User: How does an antibody grip a largely helical surface where greasy side chains lie among acids and lysines? It has to cover the first kind without stranding the charges of the others. That is the problem at this site on dynein light chain, and the binder is an antibody Fv.

Target: MADNKKVIKNTDMVEEMQTFVLKLSDQAITEYKLEKDIAAFLKKEMDKTYGTTWHCIVGKNFGSYVTHEMGNFIYFYVDALAILLFKTS

Starting binder: VH: QVQLVQSGAEVKKPGASVKVSCKAFGYDIELKIIHWVRQAPGQGLEWVGWINPLKDETNYAQKFQGRVTMTRDTSISTAYMELSRLRSDDTAVYYCARSYIGIGLGRAFDYWGQGTMVTVSS VL: DIQMTQSPSSVSASVGDRVTIACRASQSISNNLNWYQQRPGKAPQLLIYAASTLQSGVPSRFSGSGSGTDFTLTINSLQPEDFATYYCQQAYSNPLTFGGGTKLEIK

In silico complex, binder last:
């Protein structure tokens, strides 16, 4: 089980949701090697947990500009891996 | 692989208590709800309650309120159900099952433990 | 509490048959209806959630339909391994409740 350093860069999630996402990311990185598979896992789990529609981008170097549903945005790192996760209606 | 593994069968006398364990493998127990469902011999399924292991929050069917306690130890990925003041009509197989948080997936129980037979007889 | 009524309580059918099992809720539950299969001596297994969505790994001969109060589970081209008891379950509100079950016997 990986014990990775996590750094939240930006979020408007409530603390409980942030904790859930960080724990979910640990599971994703444990189970999947490819960034696309990590993103797919995170998106699908968030859809099932908090309702559709979630989007996820995972990578080491990307720019982004997105619109999201209030309270449903997080951008964070797990070690060197950046994860963007947000919901739209 | 997601798996829920329950403690072994129990034989108890009326008035005693039983504590059934449910150990989760293949996922972080704090990411899902754990439900407890029982089935008396030859009978249907009866929901006992749930625990949210992340929040340590519970909800019990009214029939069991005051007799059931659901807890968890996240350090060993285990949920527990304790039922007190046992009666003969508590004889049943007790299952743990997990569901997603939220109503989007309807609290469907996507993985079940193997069941724990609890027999209450004098 | 929301009561779930299943019918029939048992059904006997042959391999290859089409079988339909009904489930009725005592009040509208929208699409918050799940179906489980329980083989003798085994834990239940999820077949269908949200009334009509097949769980991963479930054969396509199973299908669910309905909304509101009336729901059906259909098994097309019945197989020997489908011998089991089937339960519906509402997930609209606590306490979560199950139908009484339908025992499917293969001739």
């Amino acid at each position: 089980m990986a014990d990775n350093k996590k750094v939240i860069k930006n979020t408007d999630m409530v603390e409980e949701m942030q904790t859930f996402v960080l724990k979910l990311s640990d599971q994703a990185i444990t189970e999947y090697k490819l960034e696309k598979d990590i993103a797919a896992f995170l998106k699908k789990e968030m859809d099932k947990t908090y309702g559709t529609t979630w989007h996820c981008i995972v990578g080491k170097n990307f720019g982004s500009y997105v619109t999201h549903e209030m309270g449903n945005f997080i951008y964070f790192y797990v070690d060197a891996l950046a994860i963007l996760l947000f919901k739209t209606s | 692989q997601v798996q829920l593994v329950q403690s072994g069968a129990e034989v108890k006398k009326p008035g005693a208590s039983v504590k059934v364990s449910c150990k989760a493998f293949g996922y972080d127990i704090e990411l899902k709800i754990i439900h407890w469902v029982r089935q008396a011999p030859g009978q249907g399924l009866e929901w006992v309650g749930w625990i949210n292991p992340l929040k340590d929050e519970t909800n019990y069917a009214q029939k069991f309120q005051g007799r059931v306690t659901m807890t968890r130890d996240t350090s060993i990925s285990t949920a527990y159900m304790e039922l007190s003041r046992l009666r003969s009509d508590d004889t049943a197989v007790y299952y743990c099952a997990r569901s997603y948080i939220g109503i989007g997936l309807g609290r469907a129980f996507d993985y079940w433990g193997q069941g724990t037979m609890v027999t209450v007889s004098s | 509490d929301i009561q779930m009524t299943q019918s029939p309580s048992s059904v006997s059918a042959s391999v290859g048959d089409r079988v339909t099992i009904a489930c009725r809720a005592s009040q509208s539950i929208s699409n918050n209806l799940n179906w489980y299969q329980q083989r003798p001596g085994k834990a239940p297994q999820l077949l269908i959630y949200a009334a009509s969505t097949l769980q991963s790994g479930v054969p396509s001969r199973f299908s669910g339909s309905g909304s509101g109060t009336d729901f059906t589970l259909t098994i097309n081209s019945l197989q020997p391994e489908d011998f089991a008891t089937y339960y519906c379950q509402q997930a609209y509100s606590n306490p979560l409740t199950f139908g009484g079950g339908t025992k499917l016997e293969i001739k």

Expert: The structures and binding changes here are all computed predictions, not laboratory measurements. "Heavy" and "light" mark the antibody's chains, each numbered sequentially rather than by an antibody scheme. Every variant is compared with the parent sequence, meaning the best design so far. The starting binder has no reliable placement on the target.

User: Should swapping heavy tyrosine 100 to asparagine be avoided?

Expert: Yes, predicted binding drops. The swap replaces a large aromatic ring in CDR-H3 with a small amide. Neither version settles into a dependable pose, so contacts cannot explain the drop.

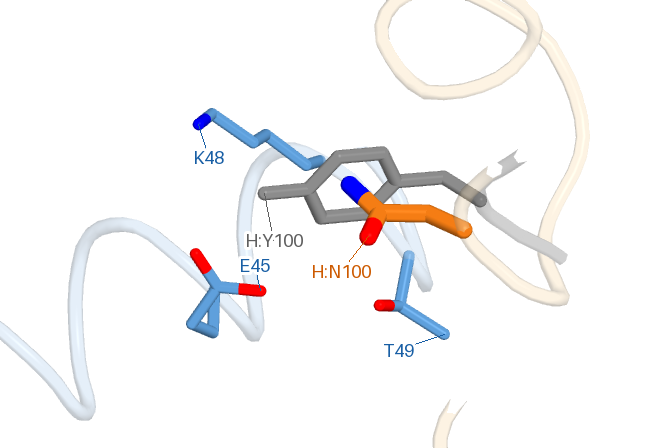
Heavy tyrosine 100 to asparagine, with the old side chain gray, the new one orange, and target Glu45, Lys48 and Thr49 blue. Only one of the repeated predictions is pictured each time, with dashes for its possible hydrogen bonds; the text counts only contacts that most of the models share.

User: Is the heavy tyrosine 27 to phenylalanine variant worth pursuing?

Expert: No, it is predicted to bind worse. This CDR-H1 swap removes only a hydroxyl. That group may help organize the loop, but neither version is placed well enough to tell.

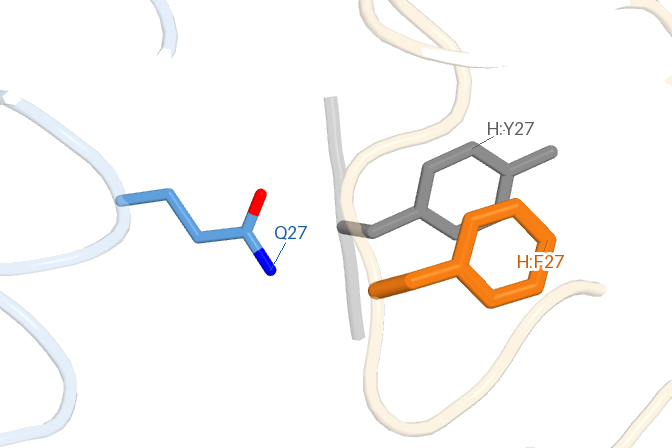
Heavy tyrosine 27 to phenylalanine, with target Gln27.

User: Does heavy tyrosine 100 to asparagine, together with heavy leucine 105 to glutamine, weaken binding?

Expert: Yes, in the prediction it does. Both swaps put amides into CDR-H3, and the placement remains too uncertain to read contacts from.

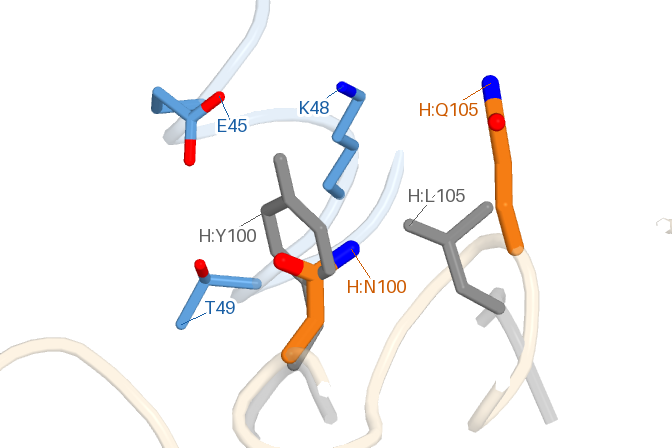
Heavy tyrosine 100 to asparagine and leucine 105 to glutamine, with target Glu45, Lys48 and Thr49.

User: Compared with the parent sequence, does heavy tyrosine 100 to histidine improve binding?

Expert: No, predicted binding is on a par. Histidine keeps a flat ring and may stand in for tyrosine better than asparagine does, though there is no trustworthy pose to confirm that. The starting binder remains the parent sequence.

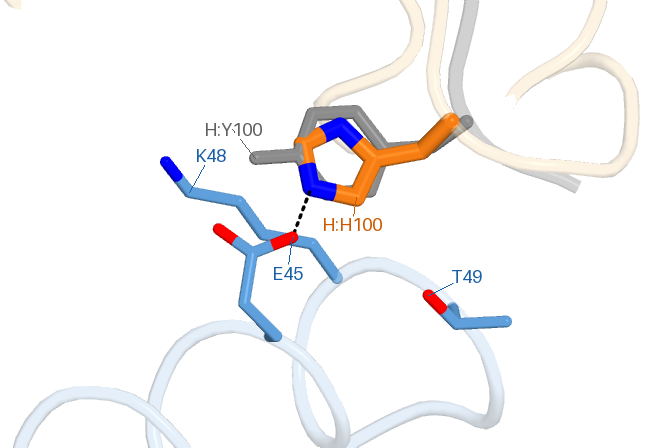
Heavy tyrosine 100 to histidine, with target Glu45, Lys48 and Thr49.

User: How is binding affected by heavy leucine 105 to glutamine plus light glutamine 55 to glutamate?

Expert: Positively, by prediction, and both swaps enter the parent sequence. The antibody now takes a definite position, yet neither heavy Gln105 in CDR-H3 nor light Glu55 in CDR-L2 holds a consistent target contact. The added polarity and charge may act through loop shape, and neither swap can be credited alone.

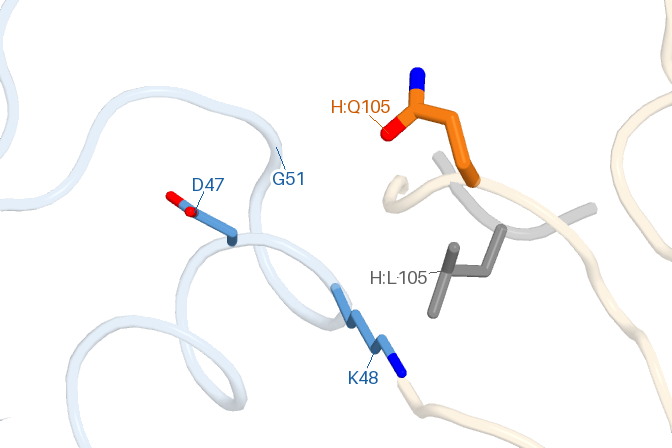
Heavy leucine 105 to glutamine, with target Asp47, Lys48 and Gly51.

User: Heavy tyrosine 100 to asparagine on this background: good idea or bad idea?

Expert: Bad idea; computed binding drops. Heavy Tyr100 hydrogen-bonds to target Glu45 and rests against both that residue and target Lys48. With asparagine, the pose becomes uncertain again.

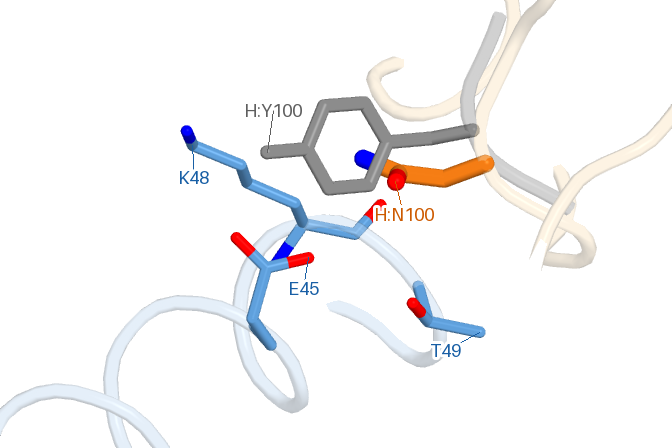
Heavy tyrosine 100 to asparagine, with target Glu45, Lys48 and Thr49.

User: Should heavy tyrosine 27 to valine, with heavy glutamate 30 to tyrosine, be avoided?

Expert: Yes, predicted binding falls sharply. In CDR-H1, heavy Glu30 lies against target Lys23 and forms a salt bridge with it, while heavy Tyr27 only grazes target Gln27. The variant has no dependable pose. Losing the charge pair is a plausible cause, but so is losing the ring at heavy position 27.

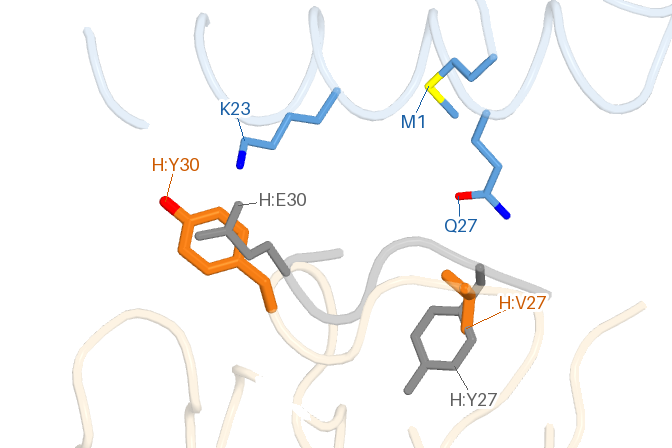
Heavy glutamate 30 to tyrosine and tyrosine 27 to valine, with target Met1, Lys23 and Gln27.

User: Is the heavy isoleucine 33 to leucine variant worth pursuing?

Expert: Yes, it is predicted to bind better, and it becomes the parent sequence. This CDR-H1 residue has no lasting target contact in either form, but heavy Ile101 now packs against target Thr49. Moving the side chain's branch point may adjust how the neighboring CDR-H3 sits.

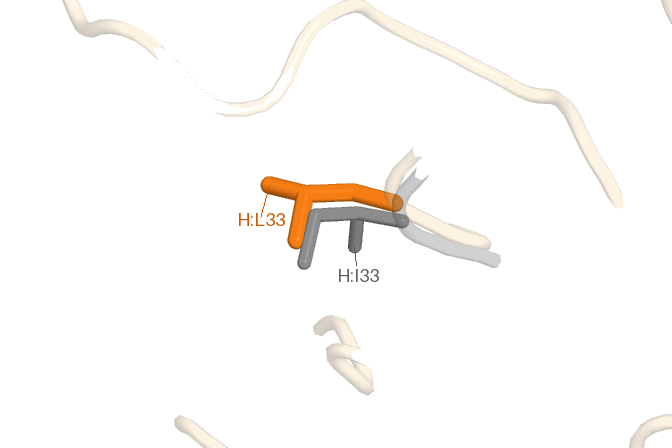
Heavy isoleucine 33 to leucine, with no target residue near enough to draw.

User: Does heavy lysine 55 to leucine, with light glutamate 55 back to glutamine, weaken binding?

Expert: Yes, it is predicted to. In CDR-H2, leucine still touches target Glu16 but cannot keep lysine's salt bridge, and heavy Glu57 now sits close to that like charge. Heavy Tyr100 also loses target Glu45, and heavy Asp28 loses target Met1. This suggests that target Glu16 prefers a positive partner, although the light swap, which has no steady contact either way, may contribute.

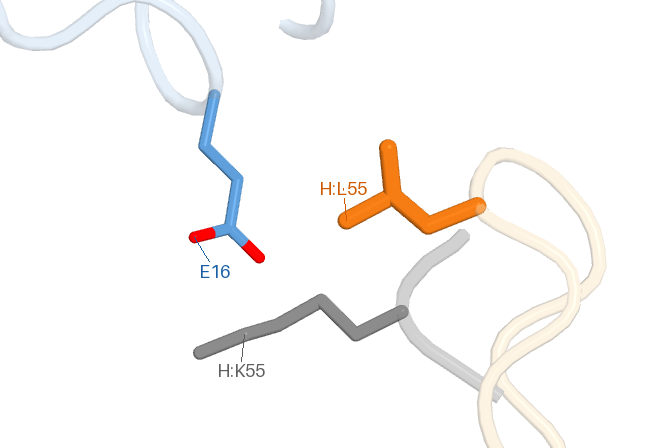
Heavy lysine 55 to leucine, with target Glu16.

User: Against the parent sequence, does heavy leucine 31 to methionine plus heavy glycine 102 to glutamine improve binding?

Expert: No, predicted binding declines steeply. Heavy Leu31 in CDR-H1 nestles among target Phe20, Lys23, Leu24 and Gln27, and heavy Gly102 in CDR-H3 shares a backbone hydrogen bond with target Thr49. The variant loses its clear placement. Methionine may fit that largely greasy patch less well, or glutamine may deny the loop a bend that glycine allows.

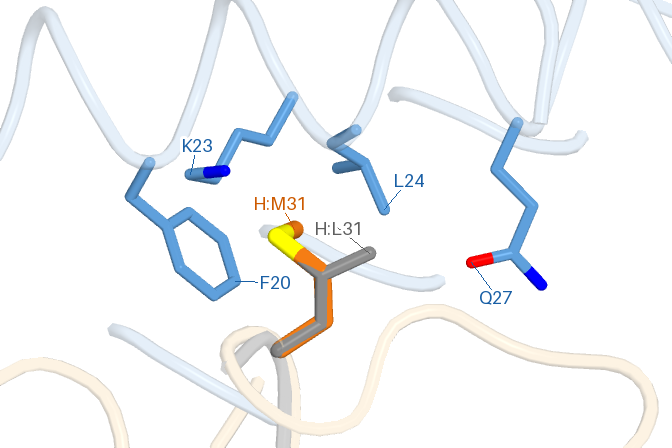
Heavy leucine 31 to methionine, laid onto the earlier design's pose, with target Phe20, Lys23, Leu24 and Gln27.

User: How is binding affected by heavy tyrosine 100 to asparagine, now that heavy Leu33 is present?

Expert: Negatively, in the prediction. Asparagine keeps the hydrogen bond to target Glu45 and the contact with target Lys48, but no longer packs against that glutamate. Heavy Asp28 also leaves target Met1. Apparently the hydrogen bond alone does not replace what tyrosine provides.

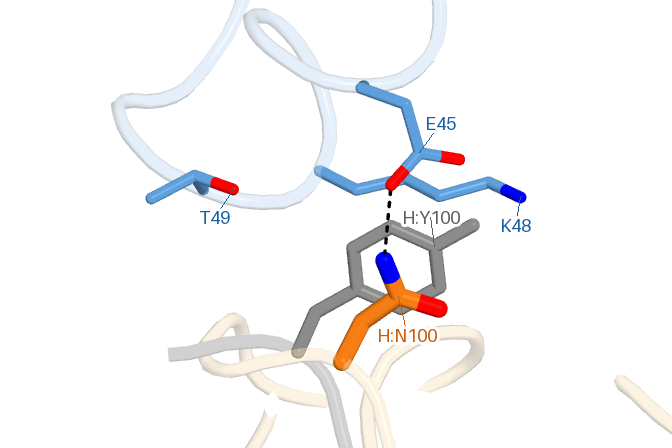
Heavy tyrosine 100 to asparagine, with target Glu45, Lys48 and Thr49.

User: Should heavy tyrosine 27 to threonine be avoided?

Expert: Yes, computed binding drops a long way, and no reliable pose remains. The tyrosine's faint touch on target Gln27 does not explain so large a loss. Since the phenylalanine and valine variants also fare worse, the whole side chain, hydroxyl included, may support CDR-H1's shape.

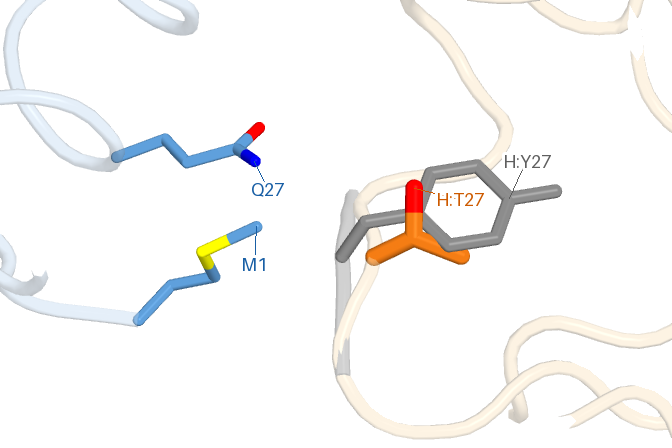
Heavy tyrosine 27 to threonine, laid onto the earlier design's pose, with target Met1 and Gln27.

User: Is a variant with heavy isoleucine 103 to glutamate and light glutamate 55 to glutamine worth pursuing?

Expert: No, it is predicted to bind far worse. Neither residue contacts the target consistently in the parent sequence, and the variant's placement is uncertain, so contacts offer no explanation. A new charge in CDR-H3 could disturb the loop, or the light chain's acid could matter indirectly.

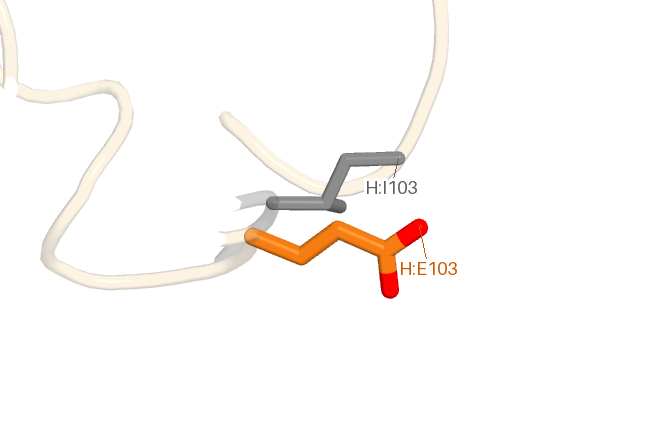
Heavy isoleucine 103 to glutamate, laid onto the earlier design's pose, with no target residue near enough to draw.

User: Does heavy leucine 54 to aspartate, with light tyrosine 49 to glycine, weaken binding?

Expert: Yes, greatly, by prediction. Heavy Leu54 in CDR-H2 leans on target Phe20, while light Tyr49, a framework residue, just brushes target Lys48. The variant has no settled pose. Aspartate is a poor partner for a greasy ring, and glycine removes an entire aromatic side chain, so either swap could be responsible.

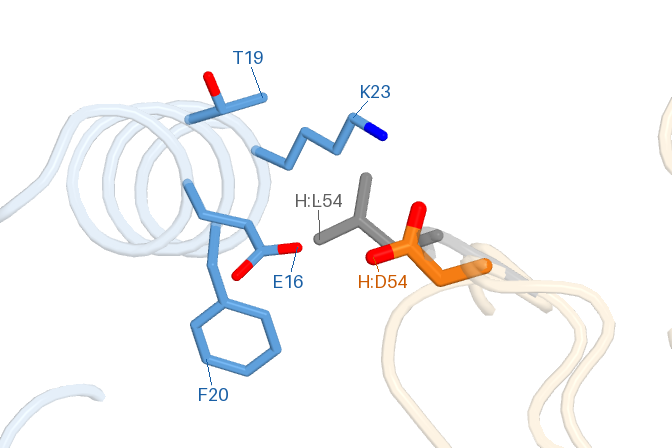
Heavy leucine 54 to aspartate, with target Glu16, Thr19, Phe20 and Lys23.

User: Compared with the parent sequence, does heavy leucine 33 to isoleucine plus heavy tyrosine 100 to aspartate improve binding?

Expert: No, predicted binding declines severely, and the pose becomes unreliable. The first swap undoes an earlier gain at a position without steady contacts. The second replaces the ring lying against target Glu45 and Lys48 with an acid that the glutamate may repel. Their shares cannot be separated.

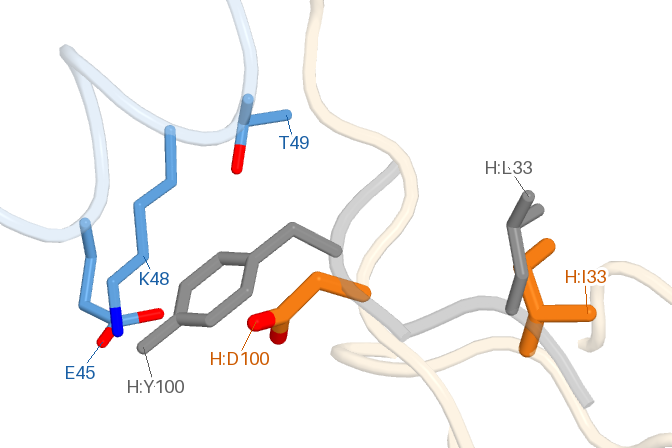
Heavy tyrosine 100 to aspartate and leucine 33 to isoleucine, with target Glu45, Lys48 and Thr49.

User: Heavy aspartate 28 to serine: good idea or bad idea?

Expert: Neither, really; predicted binding holds steady. This CDR-H1 residue gives up a salt bridge with target Lys23 and contact with target Met1, and gains a backbone hydrogen bond to target Gln27. The exchange may even out, especially with heavy Glu30 available to pair with that lysine. The parent sequence keeps aspartate.

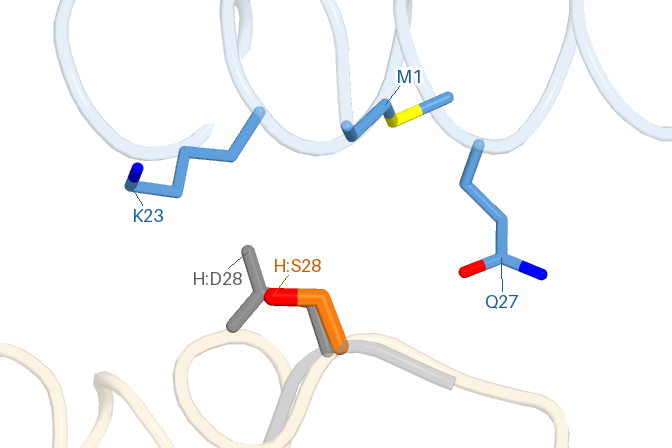
Heavy aspartate 28 to serine, with target Met1, Lys23 and Gln27.

User: How is binding affected by heavy tyrosine 100 to proline?

Expert: Very positively, in the prediction, and this variant becomes the parent sequence. Proline still rests on target Lys48 but gives up target Glu45, and heavy Leu54 leaves target Phe20. In return, heavy Gly104 makes backbone-to-backbone hydrogen bonds with target Lys48 and Thr49, and heavy Gly26 gains a backbone hydrogen bond to target Gln27. Proline restricts its own backbone, so it may hold CDR-H3 in a shape suited to this pairing, as asparagine, histidine and aspartate would not.

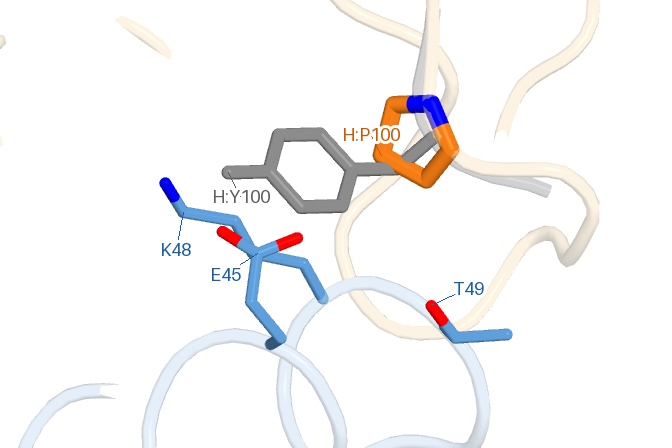
Heavy tyrosine 100 to proline, with target Glu45, Lys48 and Thr49.

User: Heavy glycine 26 to threonine: good idea or bad idea?

Expert: Neither; computed binding stays about level, and the swap is not carried forward. The backbone hydrogen bond from this CDR-H1 position to target Gln27 survives, which may be why adding a side chain matters little.

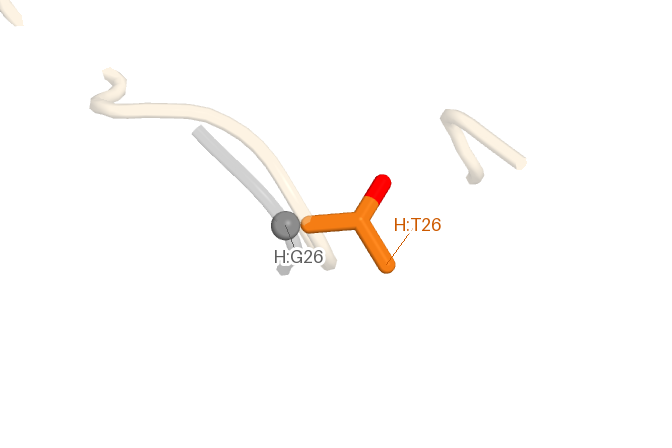
Heavy glycine 26 to threonine, with no target residue near enough to draw.

User: Which design comes out best overall?

Expert: The one combining heavy isoleucine 33 to leucine, heavy tyrosine 100 to proline, heavy leucine 105 to glutamine and light glutamine 55 to glutamate. It is predicted to bind far better than the start, with a confidently modelled interface.

Final binder: VH: QVQLVQSGAEVKKPGASVKVSCKAFGYDIELKLIHWVRQAPGQGLEWVGWINPLKDETNYAQKFQGRVTMTRDTSISTAYMELSRLRSDDTAVYYCARSPIGIGQGRAFDYWGQGTMVTVSS VL: DIQMTQSPSSVSASVGDRVTIACRASQSISNNLNWYQQRPGKAPQLLIYAASTLESGVPSRFSGSGSGTDFTLTINSLQPEDFATYYCQQAYSNPLTFGGGTKLEIK

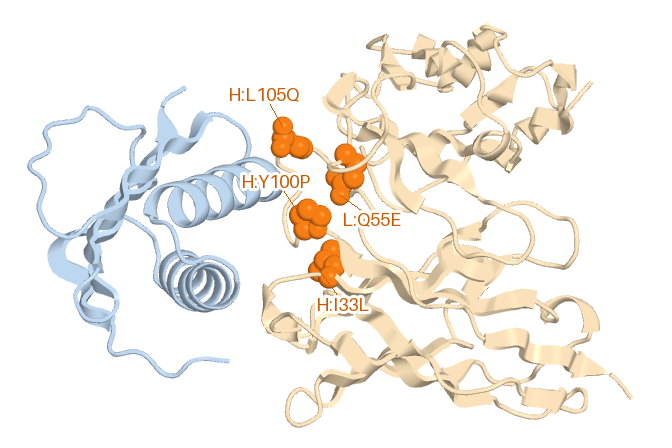
The whole final complex, with the target pale blue, the binder pale orange, and side chains that differ from the start as orange spheres.

User: What does this target want from a binder?

Expert: The predictions favor a hydrophobic center bordered by matched charges. Heavy Leu31 and Ile101 cover target Phe20, with the leucine also reaching target Leu24. Acidic heavy Asp28 and Glu30 pair with target Lys23, though serine can replace the aspartate. Basic heavy Lys32 and Lys55 meet target Glu45 and Glu16, respectively.

They also favor a CDR-H3 that pairs with the target's backbone. With proline at heavy position 100, heavy Gly104 bonds to target Lys48 and Thr49, while heavy Gln105 bonds to that lysine's backbone and lies against target Asp47. Heavy Pro100 and light Tyr49 pack on the same lysine.

Residues with little direct contact count too: the predictions support keeping heavy Tyr27 and Leu33, and they disfavor asparagine at heavy position 100. Less certainly, because the evidence comes from paired swaps, they argue against acids at heavy positions 54, 100 and 103, against replacing heavy Leu31, heavy Gly102 or light Tyr49, and against removing the charge from heavy Glu30, heavy Lys55 or light Glu55.